Sequence edits to a nanobody against a FidL-like membrane protein

The target is a FidL-like membrane protein from Pantoea.

Target sequence: MMHKRVWLLGITFFIALAPWIVERVYTLSVISYPYHCESRFGFKYISATGEAAVASEGSMQLTYYQSGNGVGTYVGHLFHLDGQGKVLKKQSIHRAMEFSYQLLPGMLKSTTLTSSRIQGDEISDADAEKYVYPGFKVGHTSFGMIVKINRGGYAAGSSQFPRAMCSTLDK

Starting nanobody, numbered sequentially along the chain: QVQLVESGGGLVQAEGSLRLSCLVSGDVSFNGLGGWYRQAPGKQREFVARIFSNGGTDYADSVRGRFTISKDNSKKTLYLQMGSLQPEDTAVYYCRLLSYGLYWGQGTQVTVSS

Folding the sequences together gives this model.
């Protein structure tokens, strides 16, 4: 009697989890790999006194592979501005990263595995991490939301800065 | 300055094996994504295999199960072990790193005779 009730409780517990498991399997099965995203973004950082600013702008291209790995490439510019917005210095940004990712129900968890300069890059690692994208720091972990869009595409981004619109590889 | 030097190609009979090497030199991070591509005469360059920094791998369908990509970070060397070679595998083979995606070396010729 007691042994059968413990088994029945275990079975009921797994049945109660089934909707989440089915949703996870369904989400994974409809993703067409490799999955490509492009995000255009920039930031402006103003000094506490307003005497200076640093601004970045550019485009990130991300590719997600079925293995649970991905790559990102950022191309853009970093501007050093005076207090009146005059460009004092312009540097080219060419940065690449490799990341691992995990698809969870409604969420994308990403961790930076490698971060490197590519040909034409003129900024420091510190400036890239601070002014362009924190994910250029190895070990950086981010959580994003996944939103299904029409024609088999997905949008990905953080809850604070939804920045990426993605399309399927075939589109 | 970065250089990618492919080696290990040659003439081999069908069903034979070869191991390609790609030595990376210069001031570059080798820890990232590595890959092999090939180009047969009169055809576009095609993807063969890639390996990620965490050991994950990906293969073109035409080579899956026959080819194995690996790397040795201490030697800054990327390898492609090619087994069960067929005449259709005849091509010039190129290695590539993520950080240097615009660079192609001269490649190494692989010729598989029937």

Every structure and effect on binding described here was computed, not measured in an experiment.

The first step combined Ser53Val+Thr57Trp in the binder's CDR2 and appeared, in the model, to leave it worse at binding the target. Ser53 had hydrogen-bonded to target Glu98 through both backbone and side chain, while Thr57 only grazed target Ser67. Valine has no hydroxyl to offer a carboxylate, and tryptophan adds much bulk, so either could have been responsible. The variant could not be placed reliably, and the starting design was kept.

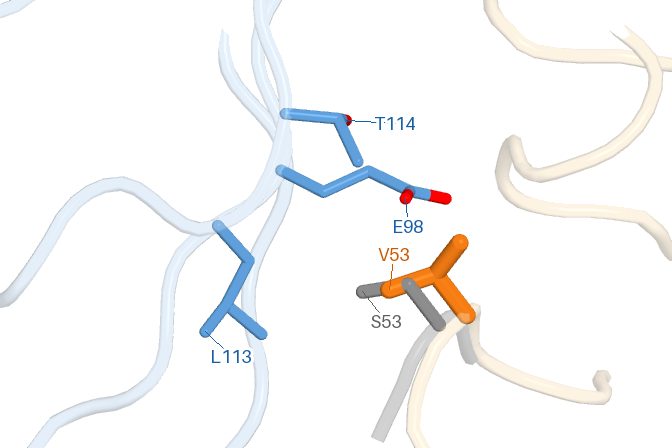
Ser53Val near target Glu98, Leu113 and Thr114, with the old side chain gray, the new one orange and target residues blue. Here and below, any dashes link polar atoms that lie close in one sampled model; only those that persist from model to model count as bonds in the text.

For the binder carrying Asn54Ser+Leu98Ile, predicted association was strongly disfavored relative to the starting design. Asn54 in CDR2 had hydrogen-bonded to target Asn69 and rested against Leu113, and Leu98 in CDR3 had lain against target Val71 and Ala96. Serine has a shorter reach and isoleucine branches closer to the backbone, so both fits may have suffered. No dependable pose emerged, and the pair was dropped.

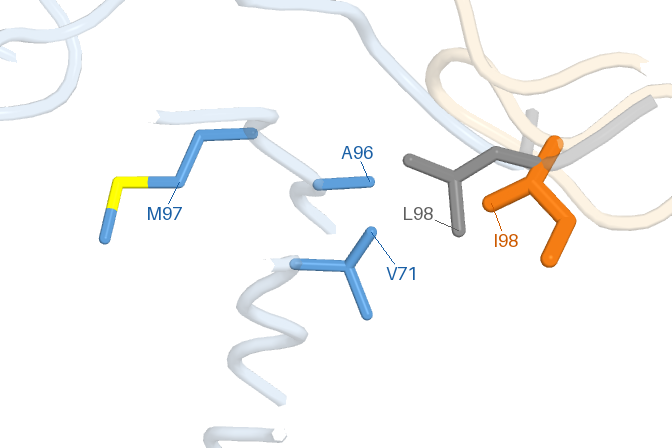
Leu98Ile laid onto the earlier design's pose, with target Val71, Ala96 and Met97.

The computed affinity of Gly34Leu+Gly56Asn came out behind that of the starting design. Gly34 in CDR1 had no lasting contact with the target, and Gly56 in CDR2 merely brushed target Asn69. Replacing glycine can crowd neighbors or strain the backbone, but the variant's placement was too uncertain to show either. The starting design stayed.

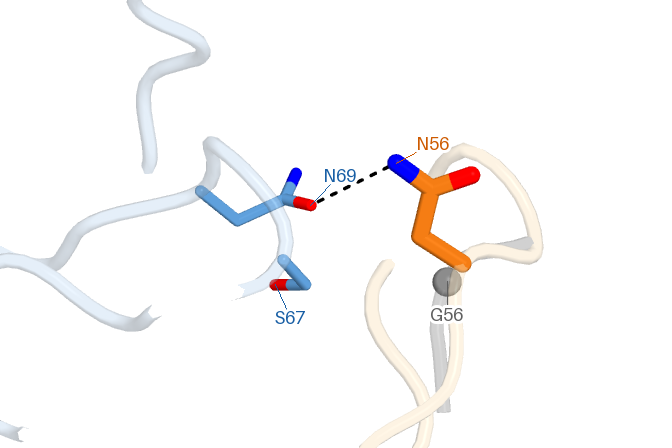
Gly56Asn beside target Ser67 and Asn69.

The next step, Gly56Asn+Tyr100Asp, strengthened the predicted interaction. Asn56 now hydrogen-bonded to target Asn69 and the backbone of Ser67, as suits an amide that can both donate and accept. In CDR3, Tyr100 had made no stable contact, whereas Asp100 lightly touched target Ser115, Ser116 and Arg117, whose charge it may have complemented. Binder Leu98 gained packing against target Ser116 and binder Ser99 a backbone hydrogen bond to it, while binder Tyr103 lost its bond to target Gln119.

Neither edit was tested alone, though the result cast suspicion on Gly34Leu in the previous step. This variant became the best design so far.

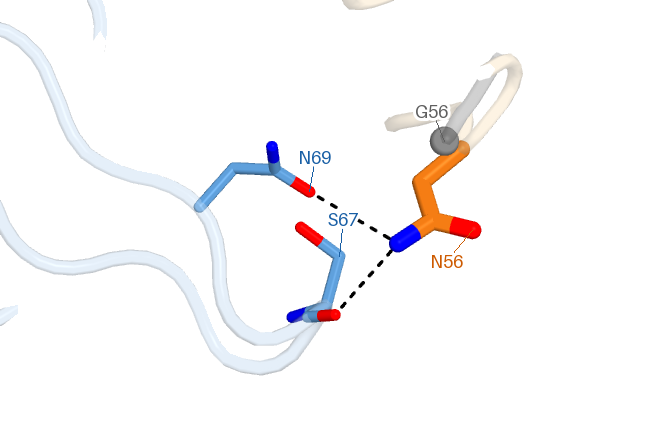
Gly56Asn with target Ser67 and Asn69.

Engineered into that design, Ser53Ile+Ser99Leu greatly loosened modelled binding. Ser53 had been bonded to target Glu98, and the backbone of Ser99 to target Ser116. Isoleucine, like valine earlier, removed the hydroxyl at 53. Leucine could in principle keep a backbone bond, but its bulk may have disturbed CDR3. The model found no convincing arrangement, and neither edit was kept.

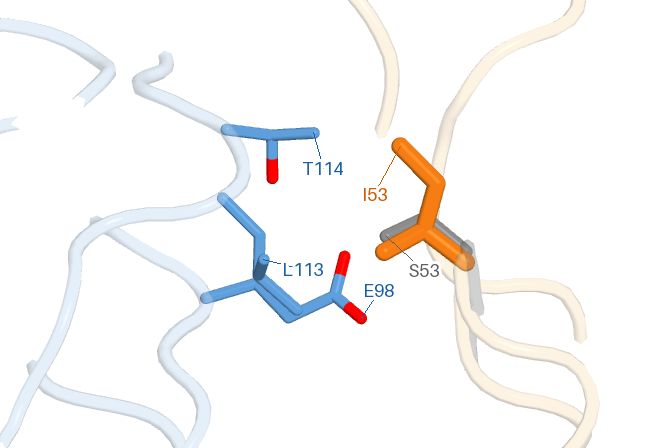
Ser53Ile superimposed on the earlier design's pose, with target Glu98, Leu113 and Thr114.

In the model, Leu98Ile+Ser99Ala appeared to leave the binder far worse at binding. Leu98 had been nestled against target Ala96 and Ser116, next to the backbone bond from Ser99. Both edits were conservative, yet the pose became unreliable and they were discarded. Isoleucine at 98 had now featured in two large setbacks, which hinted that its branching suited this loop poorly, although it was never tested alone.

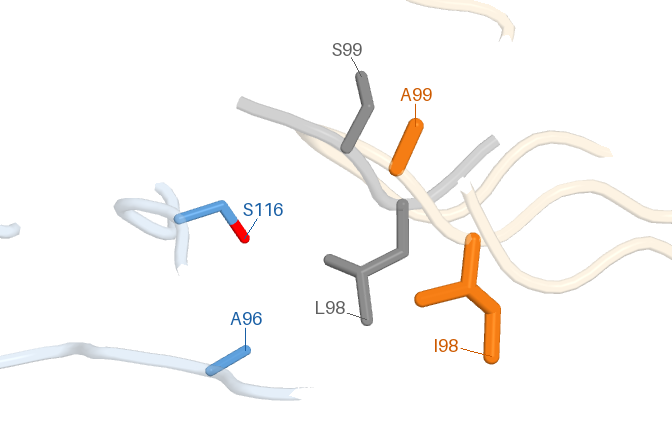
Leu98Ile+Ser99Ala near target Ala96 and Ser116.

With Asn31Met+Asp58Gly, predicted association was heavily disfavored relative to the best design so far. Asn31 in CDR1 had only skimmed target Thr114, and Asp58 in CDR2 had only skimmed target Tyr65. Such light contacts did not explain the loss, and the variant had no trustworthy pose to examine. It was set aside.

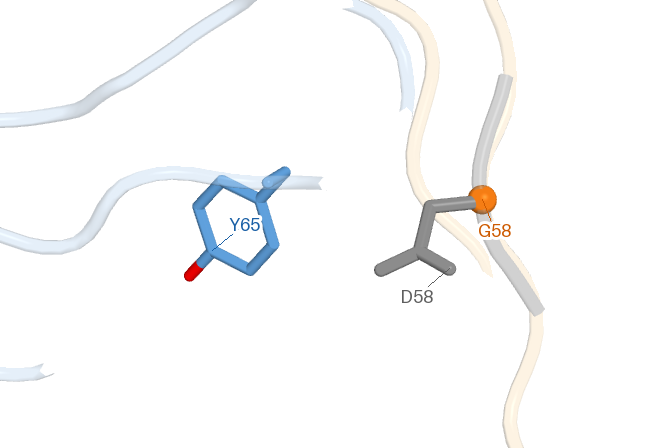
Asp58Gly placed on the earlier design's pose, beside target Tyr65.

The modelled affinity of the Leu33His variant came out far behind the best design so far. Leu33 in CDR1 had sat in marginal contact with target Val71 and Glu98. Histidine can hydrogen-bond to glutamate, but its rigid, polar ring needs the right geometry and may not have found it here. The binder's position became uncertain, and the edit was not adopted in this step.

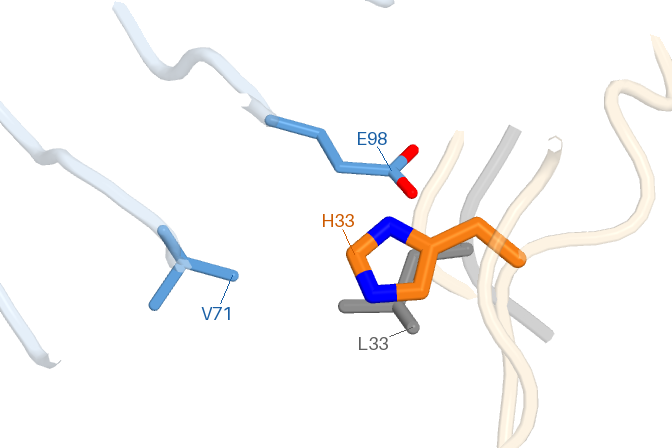
Leu33His next to target Val71 and Glu98.

Leu98Phe weakened the predicted interaction. Where leucine had packed against target Ala96 and Ser116, phenylalanine kept only Ala96. A larger hydrophobic side chain thus bought no extra packing, perhaps because the flat ring fitted the surface less well. Leucine stayed.

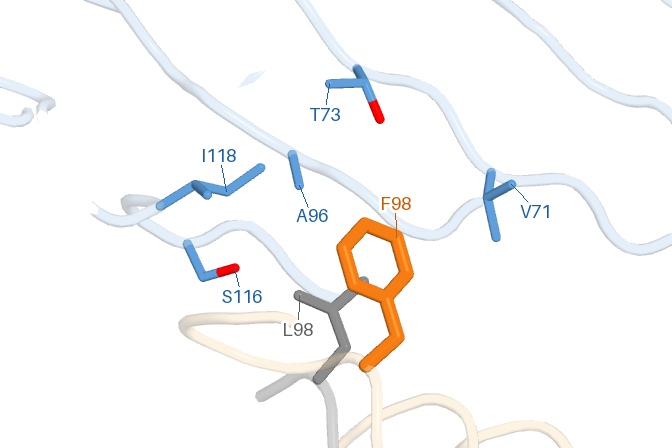
Leu98Phe among target Val71, Thr73, Ala96, Ser116 and Ile118.

Introduced into the best design so far, Leu33His+Arg50Ile tightened computed binding. The pose shifted, and His33 went beyond leucine's light touch, packing against target Val71 and Glu98 and hydrogen-bonding to Glu98 through backbone and side chain. Ile50 in CDR2 lay against target Tyr65, as arginine had. Framework Phe47 gained contact with target Pro34 and Tyr65, and binder Phe52 with target Val71. In exchange, binder Asn54 lost its bond to target Asn69, Asn56 its bond to the target Ser67 backbone, and Leu98 its contact with target Ser116.

Since histidine alone had fared badly, Arg50Ile made the difference in its presence, plausibly because a shorter, uncharged side chain let the binder settle where the ring could engage. Both edits were carried forward.

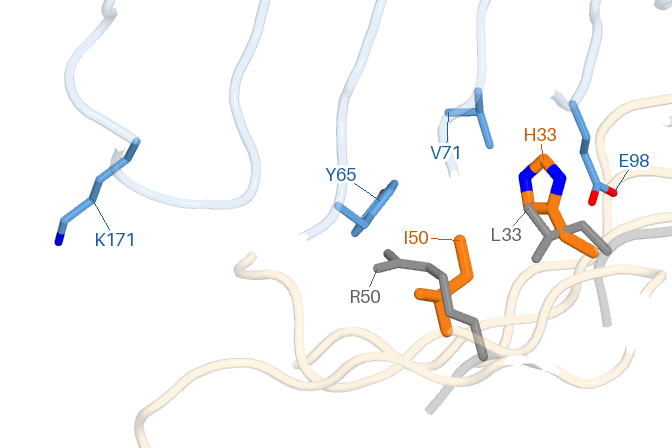
Leu33His+Arg50Ile with target Tyr65, Val71, Glu98 and Lys171.

Asp58His+Ser99Asp appeared to make the modelled binder much worse at binding. By now Asp58 packed against target Tyr65 and Ser67 and hydrogen-bonded to the backbone of Gln66 and Ser67. A small carboxylate is well suited to accepting bonds from a loop's backbone amides, which histidine would struggle to copy. The other edit put a charge where Ser99 had bonded through its backbone to target Ser116. No clear pose remained to separate these effects, and both edits were rejected.

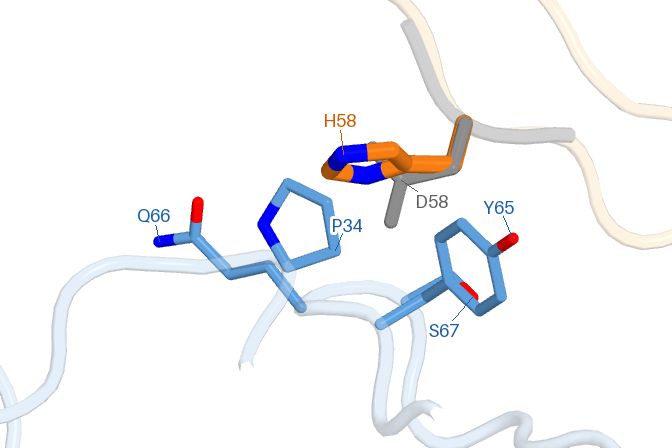
Asp58His beside target Pro34, Tyr65, Gln66 and Ser67.

For the binder carrying Asn31Phe+Ile50Arg, computed association was sharply disfavored relative to the best design so far. Asn31 had no persistent contact at this stage, while Ile50 rested on target Tyr65. Restoring arginine recreated the His33 and Arg50 pairing that had fared badly before, and again the placement was unreliable. That suggested His33 depended on the change at 50, though Phe31 may have contributed. The pair was dropped.

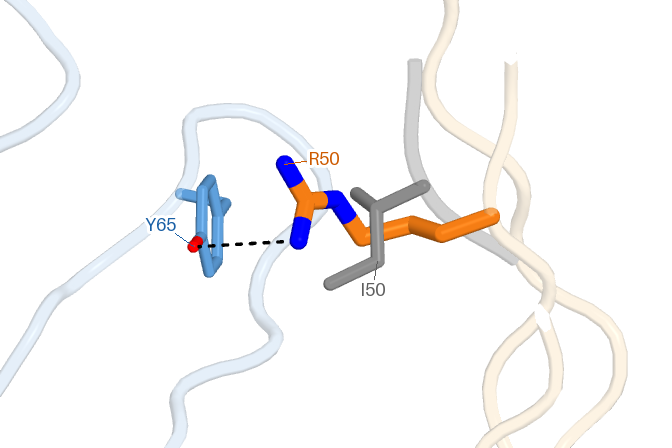
Ile50Arg next to target Tyr65.

The predicted affinity of Ser53Lys+Thr57Leu fell well behind the best design so far. Ser53 had still been bonded to target Glu98, and Thr57 still only grazed target Ser67. Lysine might seem a natural partner for glutamate, but it is probably too long for a spot that a short hydroxyl already reached. With no credible pose, leucine's part could not be judged, and neither edit was retained.

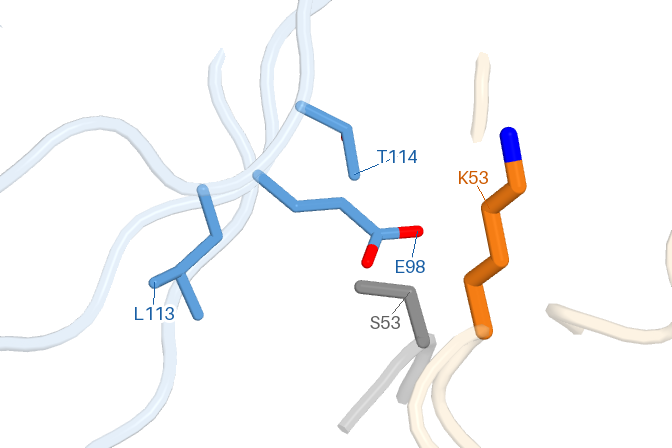
Ser53Lys near target Glu98, Leu113 and Thr114.

Leu98Asp strengthened the modelled interaction. Since the pose shift, leucine had packed only against target Ala96, and aspartate made no consistent contact at all, so the contacts did not explain the gain. Position 98 may have become exposed enough to favor a polar residue, whereas isoleucine and phenylalanine had been tried before the shift. This variant became the best design so far.

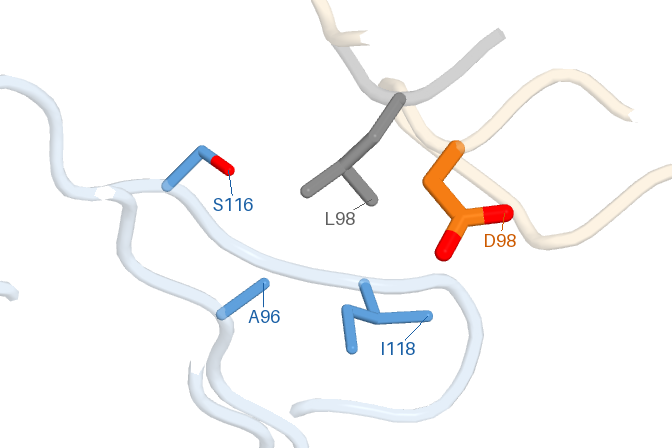
Leu98Asp with target Ala96, Ser116 and Ile118.

Built into that design, Thr57Asn+Asp58Met severely loosened predicted binding. Thr57 had been at the fringe of target Ser67, but Asp58 had packed along target Tyr65, Gln66 and Ser67, bonding to the backbone of the latter two and to the Ser67 side chain. Methionine is a poor hydrogen-bond partner, making it the likelier cause, though it was not isolated. The pose was unresolved, and the edits were discarded.

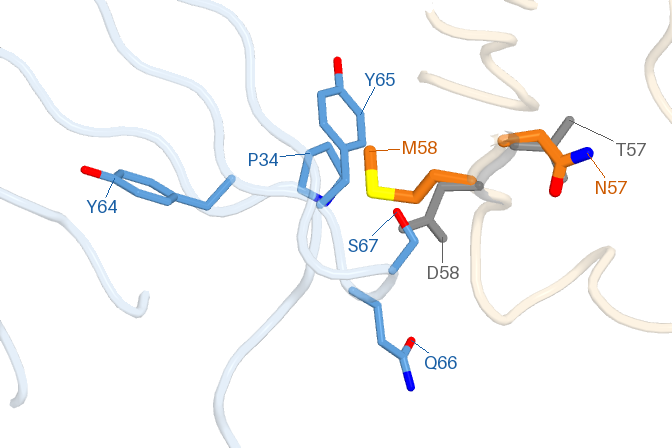
Thr57Asn+Asp58Met laid over the earlier design's pose, with target Pro34, Tyr64, Tyr65, Gln66 and Ser67.

In the model, Ser53Asp appeared to leave the binder far worse at binding. It replaced the hydroxyl bonded to target Glu98 with a carboxylate likely to repel it, and no reliable pose was found. This single edit supported what the valine, isoleucine and lysine variants had suggested: the site seemed to need a small hydrogen-bond donor. Serine stayed.

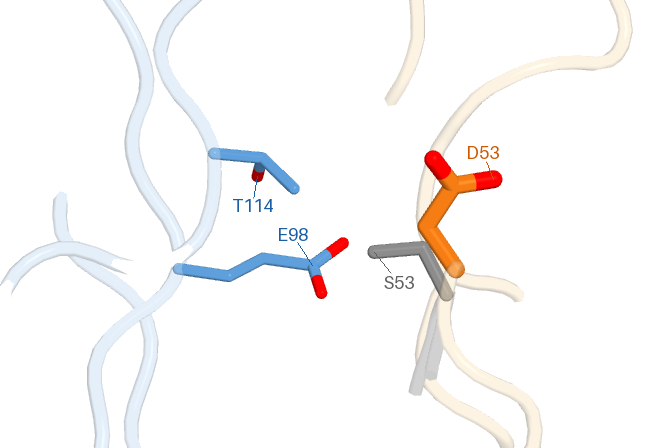
Ser53Asp beside target Glu98 and Thr114.

The best design overall carried Leu33His+Arg50Ile+Gly56Asn+Leu98Asp+Tyr100Asp. It was predicted to bind far better than the starting design, with moderate confidence in the modelled interface.

Final sequence: QVQLVESGGGLVQAEGSLRLSCLVSGDVSFNGHGGWYRQAPGKQREFVAIIFSNGNTDYADSVRGRFTISKDNSKKTLYLQMGSLQPEDTAVYYCRLDSDGLYWGQGTQVTVSS

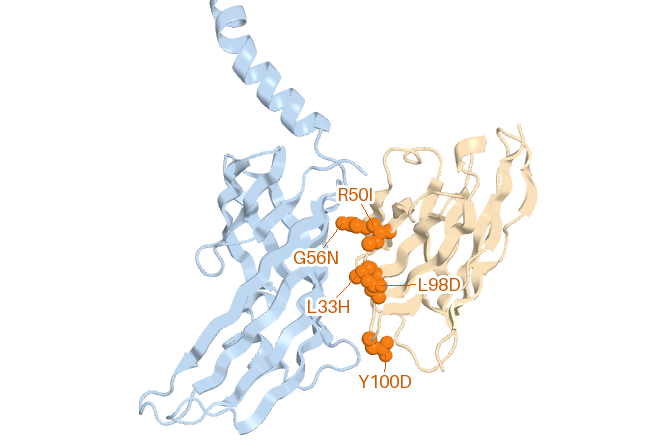
The final complex, with the target pale blue, the binder pale orange and side chains that differ from the start as orange spheres.

The predictions favor a binder that meets target Glu98 with a small donor, serine at 53, and with histidine at 33, provided 50 is isoleucine rather than arginine. They favor hydrophobic packing around target Tyr65 from Phe47, Ile50 and Phe52, extending to target Pro34 and Val71. The target's polar stretch from Gln66 to Asn69 is served by hydrogen-bonding side chains: Asp58 for Gln66 and Ser67, Asn56 for Asn69, and framework Arg64 for Gln66. In CDR3, Asp100 bonds backbone to backbone with target Gln119, and aspartate is preferred to leucine at 98 in the final pose despite making no lasting contact.

The predictions disfavor an acid at 53 and His33 alongside Arg50. Less certainly, since these edits came in pairs, they argue against hydrophobic or long side chains at 53, replacing Asp58 or Ser99, and changing Asn31, Gly34, Asn54 or Thr57. Larger hydrophobic residues at 98 offered no predicted benefit where they were tried.